Antibody Fv variants against an HMA domain-containing protein

The target is an HMA domain-containing protein from a Verrucomicrobiota bacterium.

Target sequence: MDDEAKNLSGAEEYVSLSIEITKPIDPKTEKNIREAVEKADGILDDSLHLTEKTITICYDPVRLGKDEVVNLLKQAGAEFDSVQADRAPLL

Starting Fv, numbered sequentially along each chain: VH: DVQLQESGPSLVKPSQTLSLTCSVTGDSITSSYWSWIRKFPGNRLEYMGYVDYDGDAYYNPSLKSRISITRDTSKNQYYLDLNSVTTEDTATYYCANGFLSYWGQGTLVTVSA VL: DIVLTQSPATLSVTPGNSVSLSCRASQSVRKSLHWYQQKSHESPRLLIKYARTRASGIPSRFRGRGRGTRFRLSINSVETEDFGMYFCQQRYDLPYTFGGGTKLEIK

Modelled complex:
């Protein structure tokens, strides 16, 4: 609850990306993704969830664009073809 | 649902090679990376290593030249070989998926003369 | 290797009461700290992933908190099925490591 409030930009919503990966995430890639997400401004705190097959992440659309988040994940070594974007309400 | 099951001998003599099989059902082993973990008497857990979806492996430096983790995708199995065992290798051995959310039931391997 | 230190080693509790278990890491693991339960003659069961997120099927009485080097697992209103060993585990850096465990036993 309090942690999500730290990332508020005044926006009423965040974007939630849901990603089905095409190459399973190994330990090195997981670490690279986690570190890249922590460095990025505009990712909702505690919103990154990884399994071997999926990535879910929320970001503030005022601070980051979808393409920036996609590029950040791909640069960290994630492989995927497409993303599903949905609204994530602050409430 | 992914299920994992260890199989292999329960008794191994010192200096021999401990060999275990993990059989995976409910998913293809190419869809993840797969781990071996062991639990010593006294409840100490040790991550031994993994084999990834490409067949490449990682080994805990503590086991370095003694360990090999391999797989056979046609059988949907992966394997642990631990060479030159001593009584200190007595432990319950577990196979698990990469994120350690699915575990086999474990198999106790005793190393004894 | 990142060392995880769990305390207490043993915790005696009457069912219905609440407990809190501690895990400390020798260096920051950020949020990649996970909690497992292991009952006698069973394999480990994932309870909490990434410090605070309950795994699928885990009752809400289990709660995790913390980040960096200090973590806690809380069990509100302990049930008889909750007795057993509890391990913390980090997946931030290889080799992955486990804590020494906390035994939760009936008082």
């Amino acid at each position: 609850m309090d942690d999500e409030a730290k990332n508020l930009s005044g926006a009423e919503e965040y974007v939630s990306l849901s990603i089905e990966i095409t190459k399973p995430i190994d330990p090195k890639t997981e670490k690279n993704i986690r570190e890249a997400v922590e460095k990025a401004d505009g990712i909702l705190d505690d919103s990154l969830h990884l399994t071997e097959k999926t990535i879910t992440i929320c970001y503030d659309p005022v601070r980051l664009g979808k393409d920036e988040v996609v590029n950040l994940l791909k640069q960290a070594g994630a492989e995927f073809d497409s993303v599903q974007a949905d609204r994530a309400p602050l409430l | 649902d992914v299920q994992l099951q260890e199989s292999g001998p329960s008794l191994v003599k010192p200096s021999q090679t401990l060999s275990l099989t993990c059989s995976v059902t409910g998913d293809s082993i190419t869809s993840s990376y797969w781990s071996w973990i062991r639990k010593f008497p006294g409840n100490r857990l040790e991550y031994m290593g993994y084999v990834d979806y490409d067949g490449d492996a990682y080994y805990n430096p503590s086991l370095k030249s003694r360990i090999s983790i391999t797989r056979d995708t046609s059988k949907n199995q992966y394997y642990l070989d631990l060479n030159s065992v001593t009584t200190e290798d007595t432990a319950t051995y577990y196979c698990a998926n990469g994120f350690l959310s699915y575990w086999g039931q474990g198999t106790l391997v005793t190393v004894s003369a | 290797d990142i060392v995880l230190t769990q305390s207490p080693a043993t915790l005696s509790v009457t069912p219905g009461n609440s407990v809190s278990l501690s895990c400390r890491a020798s260096q920051s693991v950020r949020k990649s700290l996970h909690w497992y339960q292991q009952k006698s003659h069973e394999s480990p069961r994932l309870l909490i992933k990434y410090a605070r997120t309950r795994a699928s099927g885990i009752p809400s009485r289990f709660r995790g908190r913390g980040r960096g080097t200090r973590f806690r697992l809380s069990i509100n209103s302990v049930e008889t099925e909750d007795f057993g060993m509890y391990f913390c585990q980090q997946r931030y850096d290889l080799p992955y490591t486990f804590g020494g465990g906390t035994k939760l036993e009936i008082k």

All structures and binding effects here are computed, not measured, and may be mistaken.

1. Predicted affinity class for heavy-chain Ser32→Asp + Tyr53→His + light-chain Arg30→Gly: improved over the start. Heavy-chain His53 still lies against target Lys23 and Pro24 but loses the hydrogen bond to Lys23. Asp32 trades a hydrogen bond to target Glu52 for a close approach of like charges, and Gly30 gives up a salt bridge to target Glu38. Compensation may come from elsewhere: Glu52 exchanges hydrogen bonds to the heavy-chain backbone for bonding to heavy-chain Ser101, and light-chain Tyr92 engages target Arg34. This variant becomes the working design.

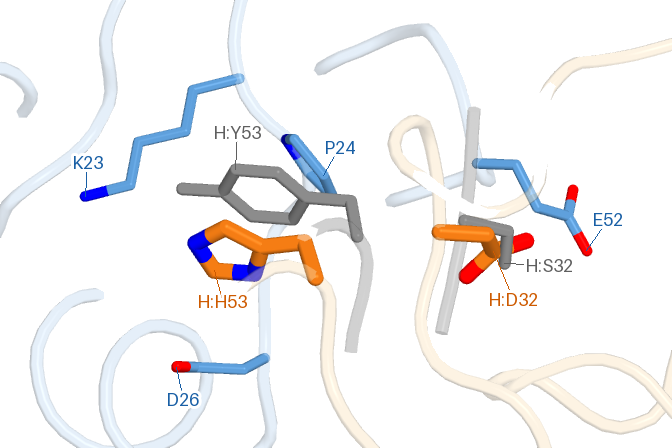
Heavy-chain Tyr53→His + Ser32→Asp near target Lys23, Pro24, Asp26 and Glu52, with old side chains gray, new ones orange and target residues blue. In every panel, a dashed line is a polar contact in that particular model; a bond that most other predictions lack is treated as absent in the text.

2. When heavy-chain Thr30→Lys + light-chain Arg52→Phe + Arg91→Asn is introduced, the modelled complex is weaker than with the working design. None of the new side chains holds a contact. Thr30 and Arg52 were marginal already, whereas Arg91 formed a salt bridge with target Glu30 that a short, neutral asparagine cannot. Heavy-chain Asn97 also loses its hydrogen bond to target Glu52, so the cause is not isolated.

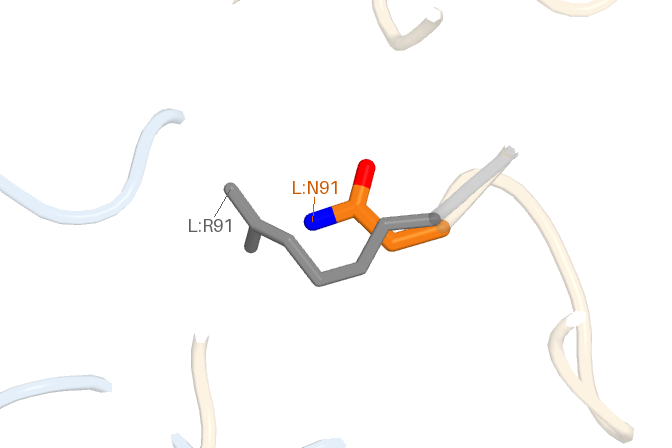
Light-chain Arg91→Asn, with the old binder overlaid on the new pose and no target residue near enough to draw.

3. Per the model, heavy-chain Thr30→Ile + Ser31→Tyr + light-chain Arg91→Asp probably lowers affinity sharply. No reliable pose emerges. The original heavy-chain residues only graze the target around Pro24, while Arg91 pairs with target Glu30. Aspartate would turn that attraction into repulsion, a plausible cause, although the added heavy-chain bulk may also matter.

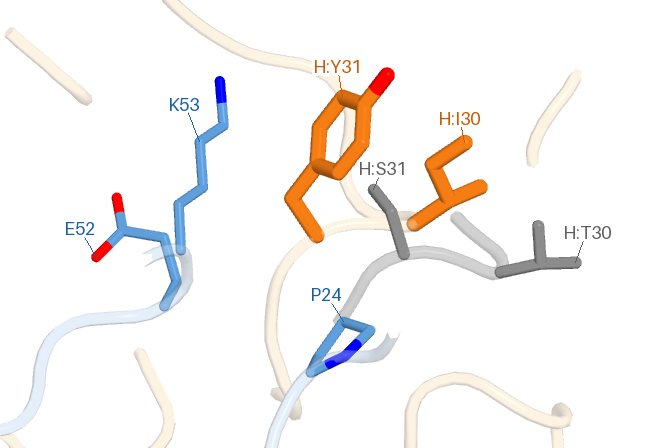
Heavy-chain Ser31→Tyr + Thr30→Ile with target Pro24, Glu52 and Lys53.

4. Variant heavy-chain Thr30→Pro + Phe99→Leu + light-chain Lys31→Tyr behaves in the prediction as a severely compromised binder, and its placement is uncertain. In the working design, Phe99 rests on target Leu50, Thr51 and Glu52, and Lys31 donates hydrogen bonds to the backbone of target Asp46 and Leu48. Tyrosine removes a positive charge beside an acidic loop, and proline restricts the backbone, but this variant cannot apportion the blame.

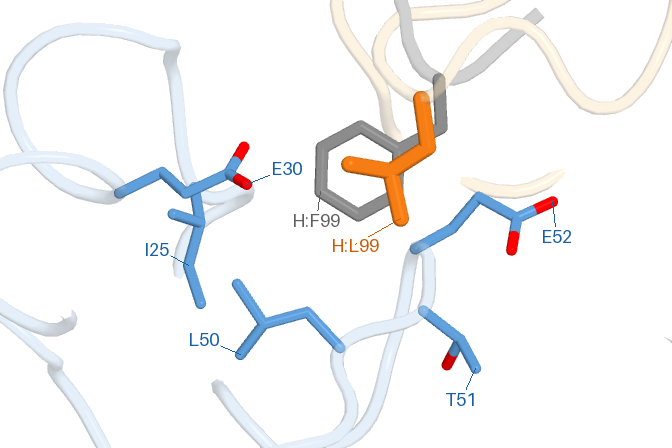
Heavy-chain Phe99→Leu with target Ile25, Glu30, Leu50, Thr51 and Glu52.

5. Flagging heavy-chain Asp32→Ala + Tyr33→Phe: probably indistinguishable from the working design in predicted affinity. Alanine touches target Glu52 without the charge conflict, and phenylalanine keeps the ring against target Ile25, Asp26 and Pro27 while also reaching Glu52. That glutamate bonds to the heavy-chain backbone again but releases heavy-chain Ser101. Gains and losses may cancel, and neither substitution is kept.

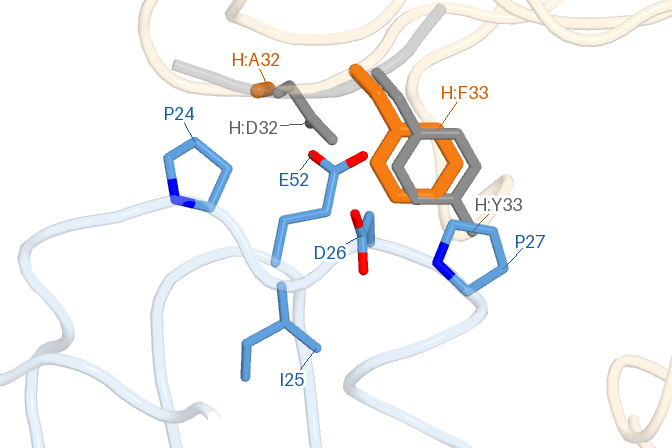
Heavy-chain Tyr33→Phe + Asp32→Ala with target Pro24, Ile25, Asp26, Pro27 and Glu52.

6. Predicted affinity class for heavy-chain Thr30→Ser + His53→Tyr: compromised. Tyrosine covers target Lys23 and Pro24 as histidine does, and serine loses only a faint touch on Pro24. However, the pose shifts. Target Glu52 gains a salt bridge with light-chain Lys49 but loses its hydrogen bond to heavy-chain Asn97, and heavy-chain Phe99 leaves target Leu50. This rearrangement may be the cost.

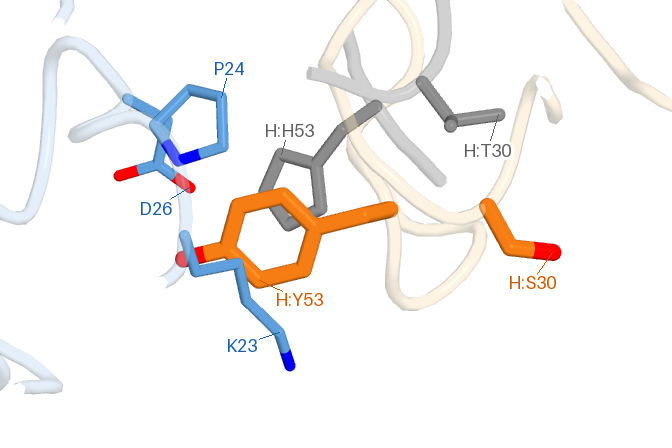
Heavy-chain His53→Tyr + Thr30→Ser with target Lys23, Pro24 and Asp26.

7. When heavy-chain Ser31→Phe is introduced, the predicted complex is weaker. Serine only brushes target Pro24 and Lys53, and the much larger ring merely adds a glancing contact with target Glu52. The contacts do not explain the drop, though a hydrophobic ring left largely unburied would have little to offer.

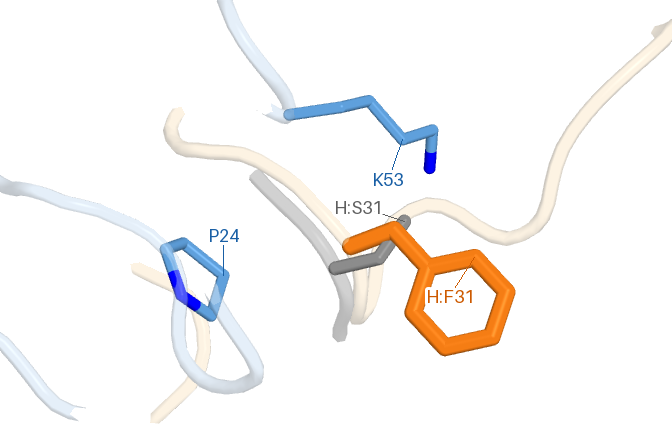
Heavy-chain Ser31→Phe with target Pro24 and Lys53.

8. Per the model, heavy-chain Asp32→Gly + His53→Tyr + Ser101→Ala probably lowers affinity. Tyrosine regains its hydrogen bond to target Lys23, and glycine removes the negative charge beside target Glu52. Alanine, however, lacks the hydroxyl that bonded to Glu52, and heavy-chain Asn97 lets go of it too. Light-chain Tyr92 also leaves target Arg34. A new backbone bond from heavy-chain Gly98 to Glu52 apparently does not make up the difference.

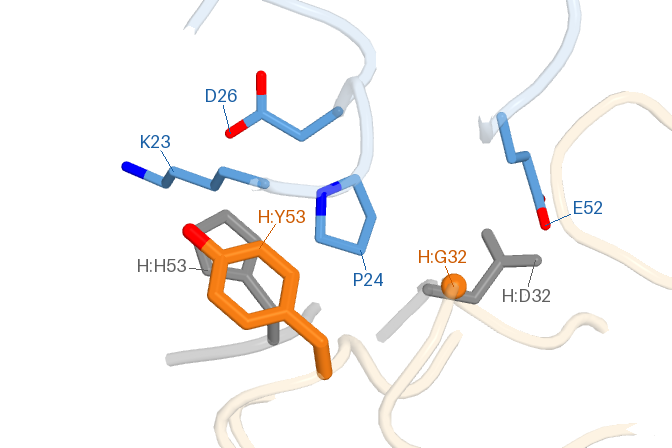
Heavy-chain His53→Tyr + Asp32→Gly with target Lys23, Pro24, Asp26 and Glu52.

9. Variant heavy-chain Tyr33→Leu + Asp52→Trp + light-chain Tyr92→Val is modelled as a much poorer binder, with no dependable pose. It removes the Tyr33 ring from target Ile25, Asp26 and Pro27, and the Tyr92 ring from target Arg34. Smaller aliphatic side chains may cover these surfaces poorly, and tryptophan may crowd target Asp26 even as it removes a like charge.

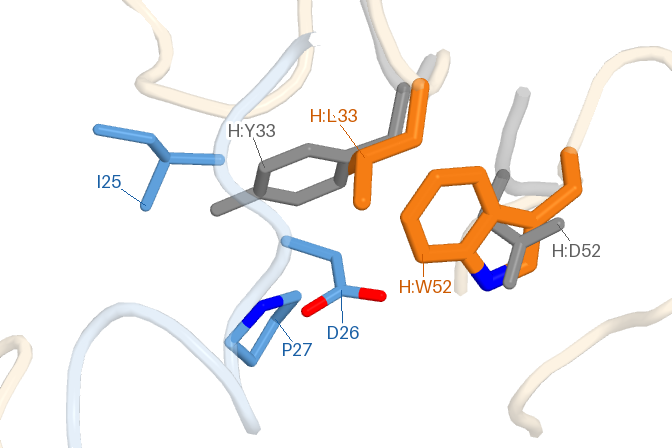
Heavy-chain Asp52→Trp + Tyr33→Leu, overlaid on the earlier design's pose, with target Ile25, Asp26 and Pro27.

10. Flagging heavy-chain Ser31→Asn + Asp52→Ala: probably tighter than the working design, by prediction. Asp52 sat close to target Asp26, and a small neutral alanine removes that repulsion while scarcely touching it. Asn31 stays peripheral, so charge relief is the likelier explanation, though it is not tested alone. Light-chain Tyr50 also moves its hydrogen bond from target Glu30 to the backbone of target Leu50. Both substitutions join the working design.

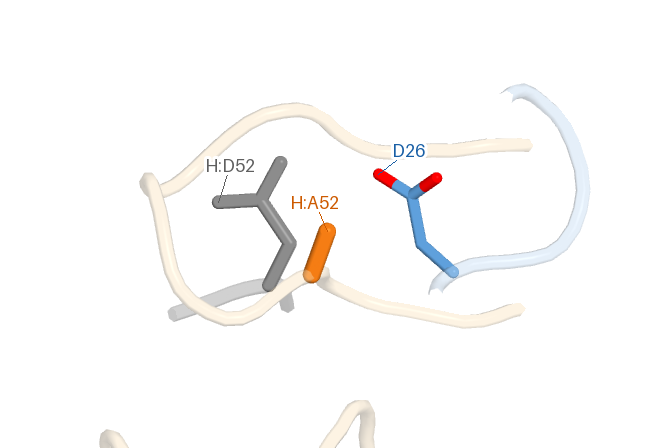
Heavy-chain Asp52→Ala with target Asp26.

11. Predicted affinity class for heavy-chain Phe99→Leu: improved. Leucine sits against target Leu50, Thr51 and Glu52 just as phenylalanine did, and the salt bridge from light-chain Arg91 to target Glu30 is lost. The contacts do not account for the gain, but the smaller side chain may fit more comfortably. The result suggests that variant 4 suffered from its other substitutions, although the background differs. Leu99 is carried forward.

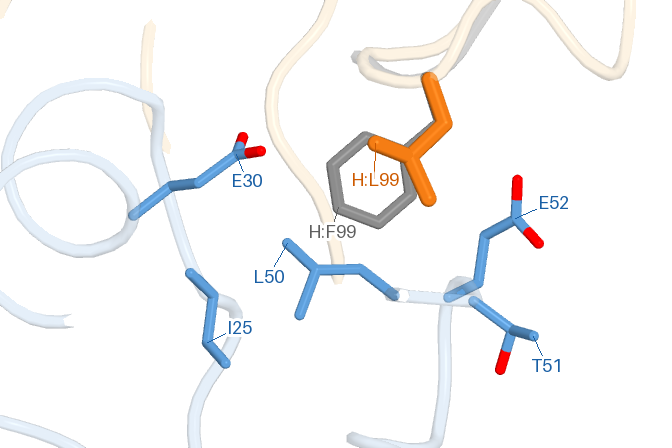
Heavy-chain Phe99→Leu with target Ile25, Glu30, Leu50, Thr51 and Glu52.

12. When heavy-chain Leu99→Ile + Tyr102→Thr + light-chain Lys31→Glu is introduced, the computed complex is far weaker. The pose shifts, and of leucine's packing isoleucine retains only a slight touch on target Glu52. Thr102 loses the tyrosine's contact with Glu52, and Glu31 loses the lysine's contact with target Asp46. Branching next to the backbone, a missing ring and repulsion between acids could each contribute.

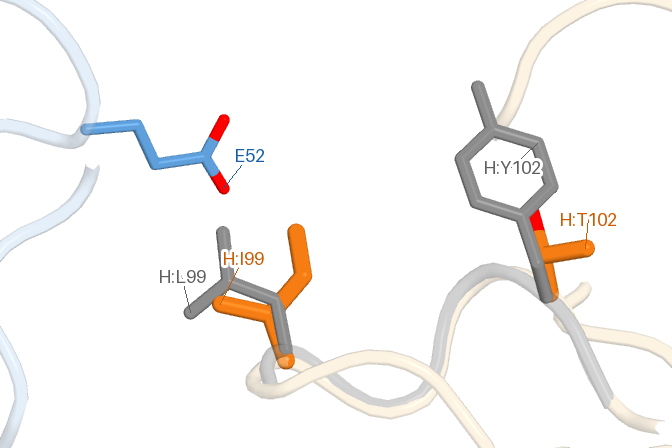
Heavy-chain Leu99→Ile + Tyr102→Thr with target Glu52, the old binder overlaid on the new pose.

13. Per the model, heavy-chain His53→Tyr + Leu99→Phe + light-chain Arg52→Lys probably lowers affinity greatly. The Fv cannot be placed with confidence. Arg52 has no stable target contact in the working design, so suspicion falls on the reversions, which enlarge the side chains facing target Pro24 and Leu50 to Glu52. That reading agrees with variants 6, 8 and 11.

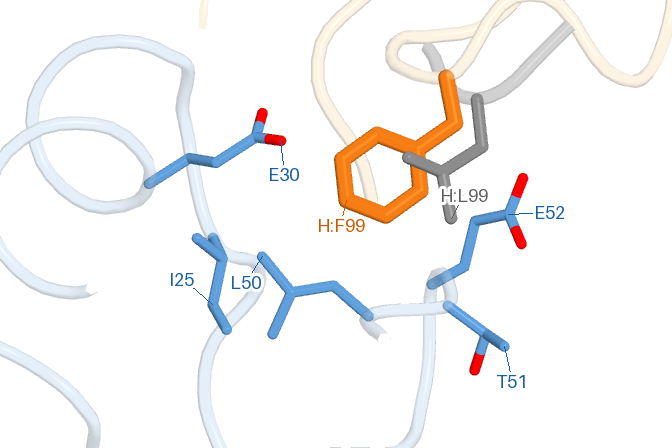
Heavy-chain Leu99→Phe with target Ile25, Glu30, Leu50, Thr51 and Glu52.

14. Variant light-chain Arg52→Lys + Tyr96→Pro behaves as a compromised binder in the model. Neither residue at light-chain position 52 holds the target, and Tyr96 only skims target Pro27 and Glu30, of which proline still reaches Pro27. Little direct contact changes at these positions, yet the pose shifts and heavy-chain His53 leaves target Pro24. Proline may act indirectly by reshaping its loop.

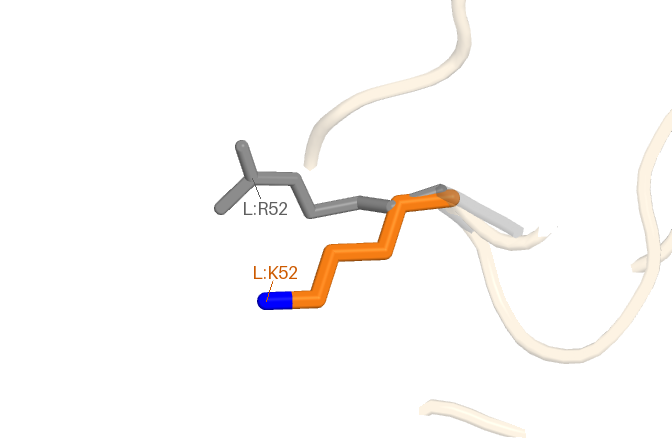
Light-chain Arg52→Lys, with the old binder overlaid on the new pose and no target residue near enough to draw.

15. Flagging heavy-chain Tyr50→Arg + Asp56→Tyr + light-chain Tyr92→Arg: predicted to be far looser than the working design. The original residues meet target Pro27, Lys28 and Arg34 respectively, Asp56 through a salt bridge. The variant docks differently, with Arg50 pairing with target Glu13 and Arg92 with target Asp41. Removing an acid and adding positive charge near Lys28 and Arg34 plausibly disfavors the original site.

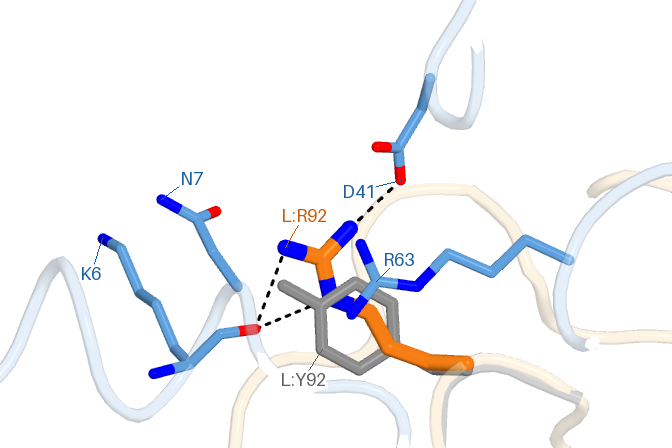
Light-chain Tyr92→Arg with target Lys6, Asn7, Asp41 and Arg63, the old binder overlaid on the new pose.

16. Predicted affinity class for heavy-chain Ser101→Asp + light-chain Tyr92→Trp: severely compromised. No trustworthy pose is found. Aspartate replaces a hydrogen-bond partner of target Glu52 with a like charge, and tryptophan may be too large for the tyrosine's place against target Arg34. Either could be responsible.

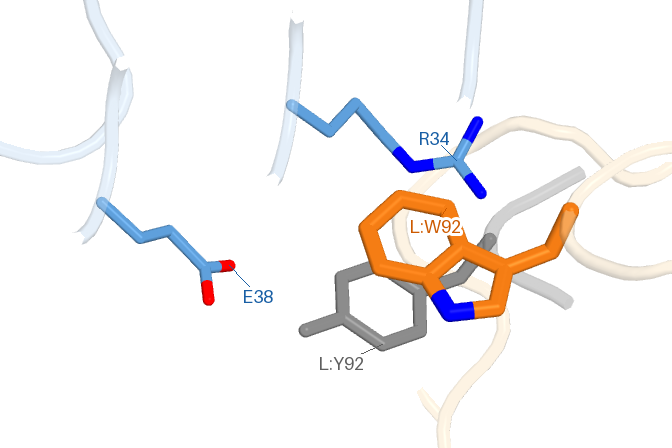
Light-chain Tyr92→Trp with target Arg34 and Glu38.

17. When heavy-chain Leu99→Arg + light-chain Tyr50→Thr is introduced, the complex is expected to be much weaker. In a shifted pose, arginine forms a salt bridge with target Glu30 but abandons leucine's packing. Threonine loses the tyrosine's hold on target His49 and Leu50, and heavy-chain Ser101 releases target Glu52. New charge pairing seems a poor substitute for close fit along this strand, and the working design stands.

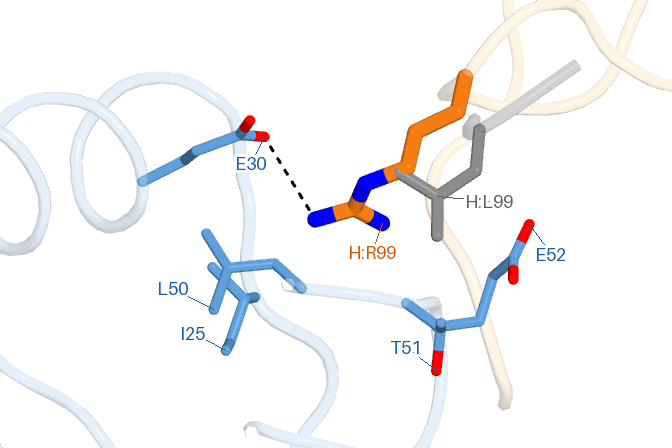
Heavy-chain Leu99→Arg with target Ile25, Glu30, Leu50, Thr51 and Glu52.

The best design overall is variant 11, predicted to bind far better than the start and to form a confidently modelled interface. It carries heavy-chain Ser31→Asn + Ser32→Asp + Asp52→Ala + Tyr53→His + Phe99→Leu + light-chain Arg30→Gly.

Final sequence: VH: DVQLQESGPSLVKPSQTLSLTCSVTGDSITNDYWSWIRKFPGNRLEYMGYVAHDGDAYYNPSLKSRISITRDTSKNQYYLDLNSVTTEDTATYYCANGLLSYWGQGTLVTVSA VL: DIVLTQSPATLSVTPGNSVSLSCRASQSVGKSLHWYQQKSHESPRLLIKYARTRASGIPSRFRGRGRGTRFRLSINSVETEDFGMYFCQQRYDLPYTFGGGTKLEIK

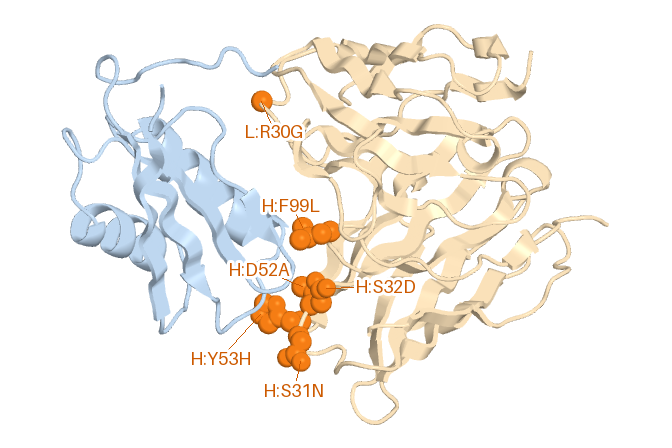
The whole final complex, with the target pale blue, the binder pale orange and side chains that differ from the start as orange spheres.

Against target His49 to Glu52, the predictions favor leucine at heavy-chain 99, the only gain traced to a single substitution, alongside light-chain Tyr50. Target Glu52 appears to suit neutral hydrogen-bond donors, heavy-chain Asn97 and Ser101, with Tyr102 packed beside it. The stretch from target Pro24 to Pro27 takes rings: histidine at heavy-chain 53 and aromatics at 33 and 50. Near target Asp26, a small neutral residue is favored at heavy-chain 52. The best design also keeps light-chain Tyr92 on target Arg34, heavy-chain Asp56 opposite target Lys28, and basic light-chain Lys31 and Arg67 by target Asp46.

The predictions disfavor aromatics at heavy-chain 31, acids at heavy-chain 101 or light-chain 31 and 91, and replacement of light-chain Tyr50 or Tyr92. Most of these cautions come from combined substitutions, so they are less certain for any one position.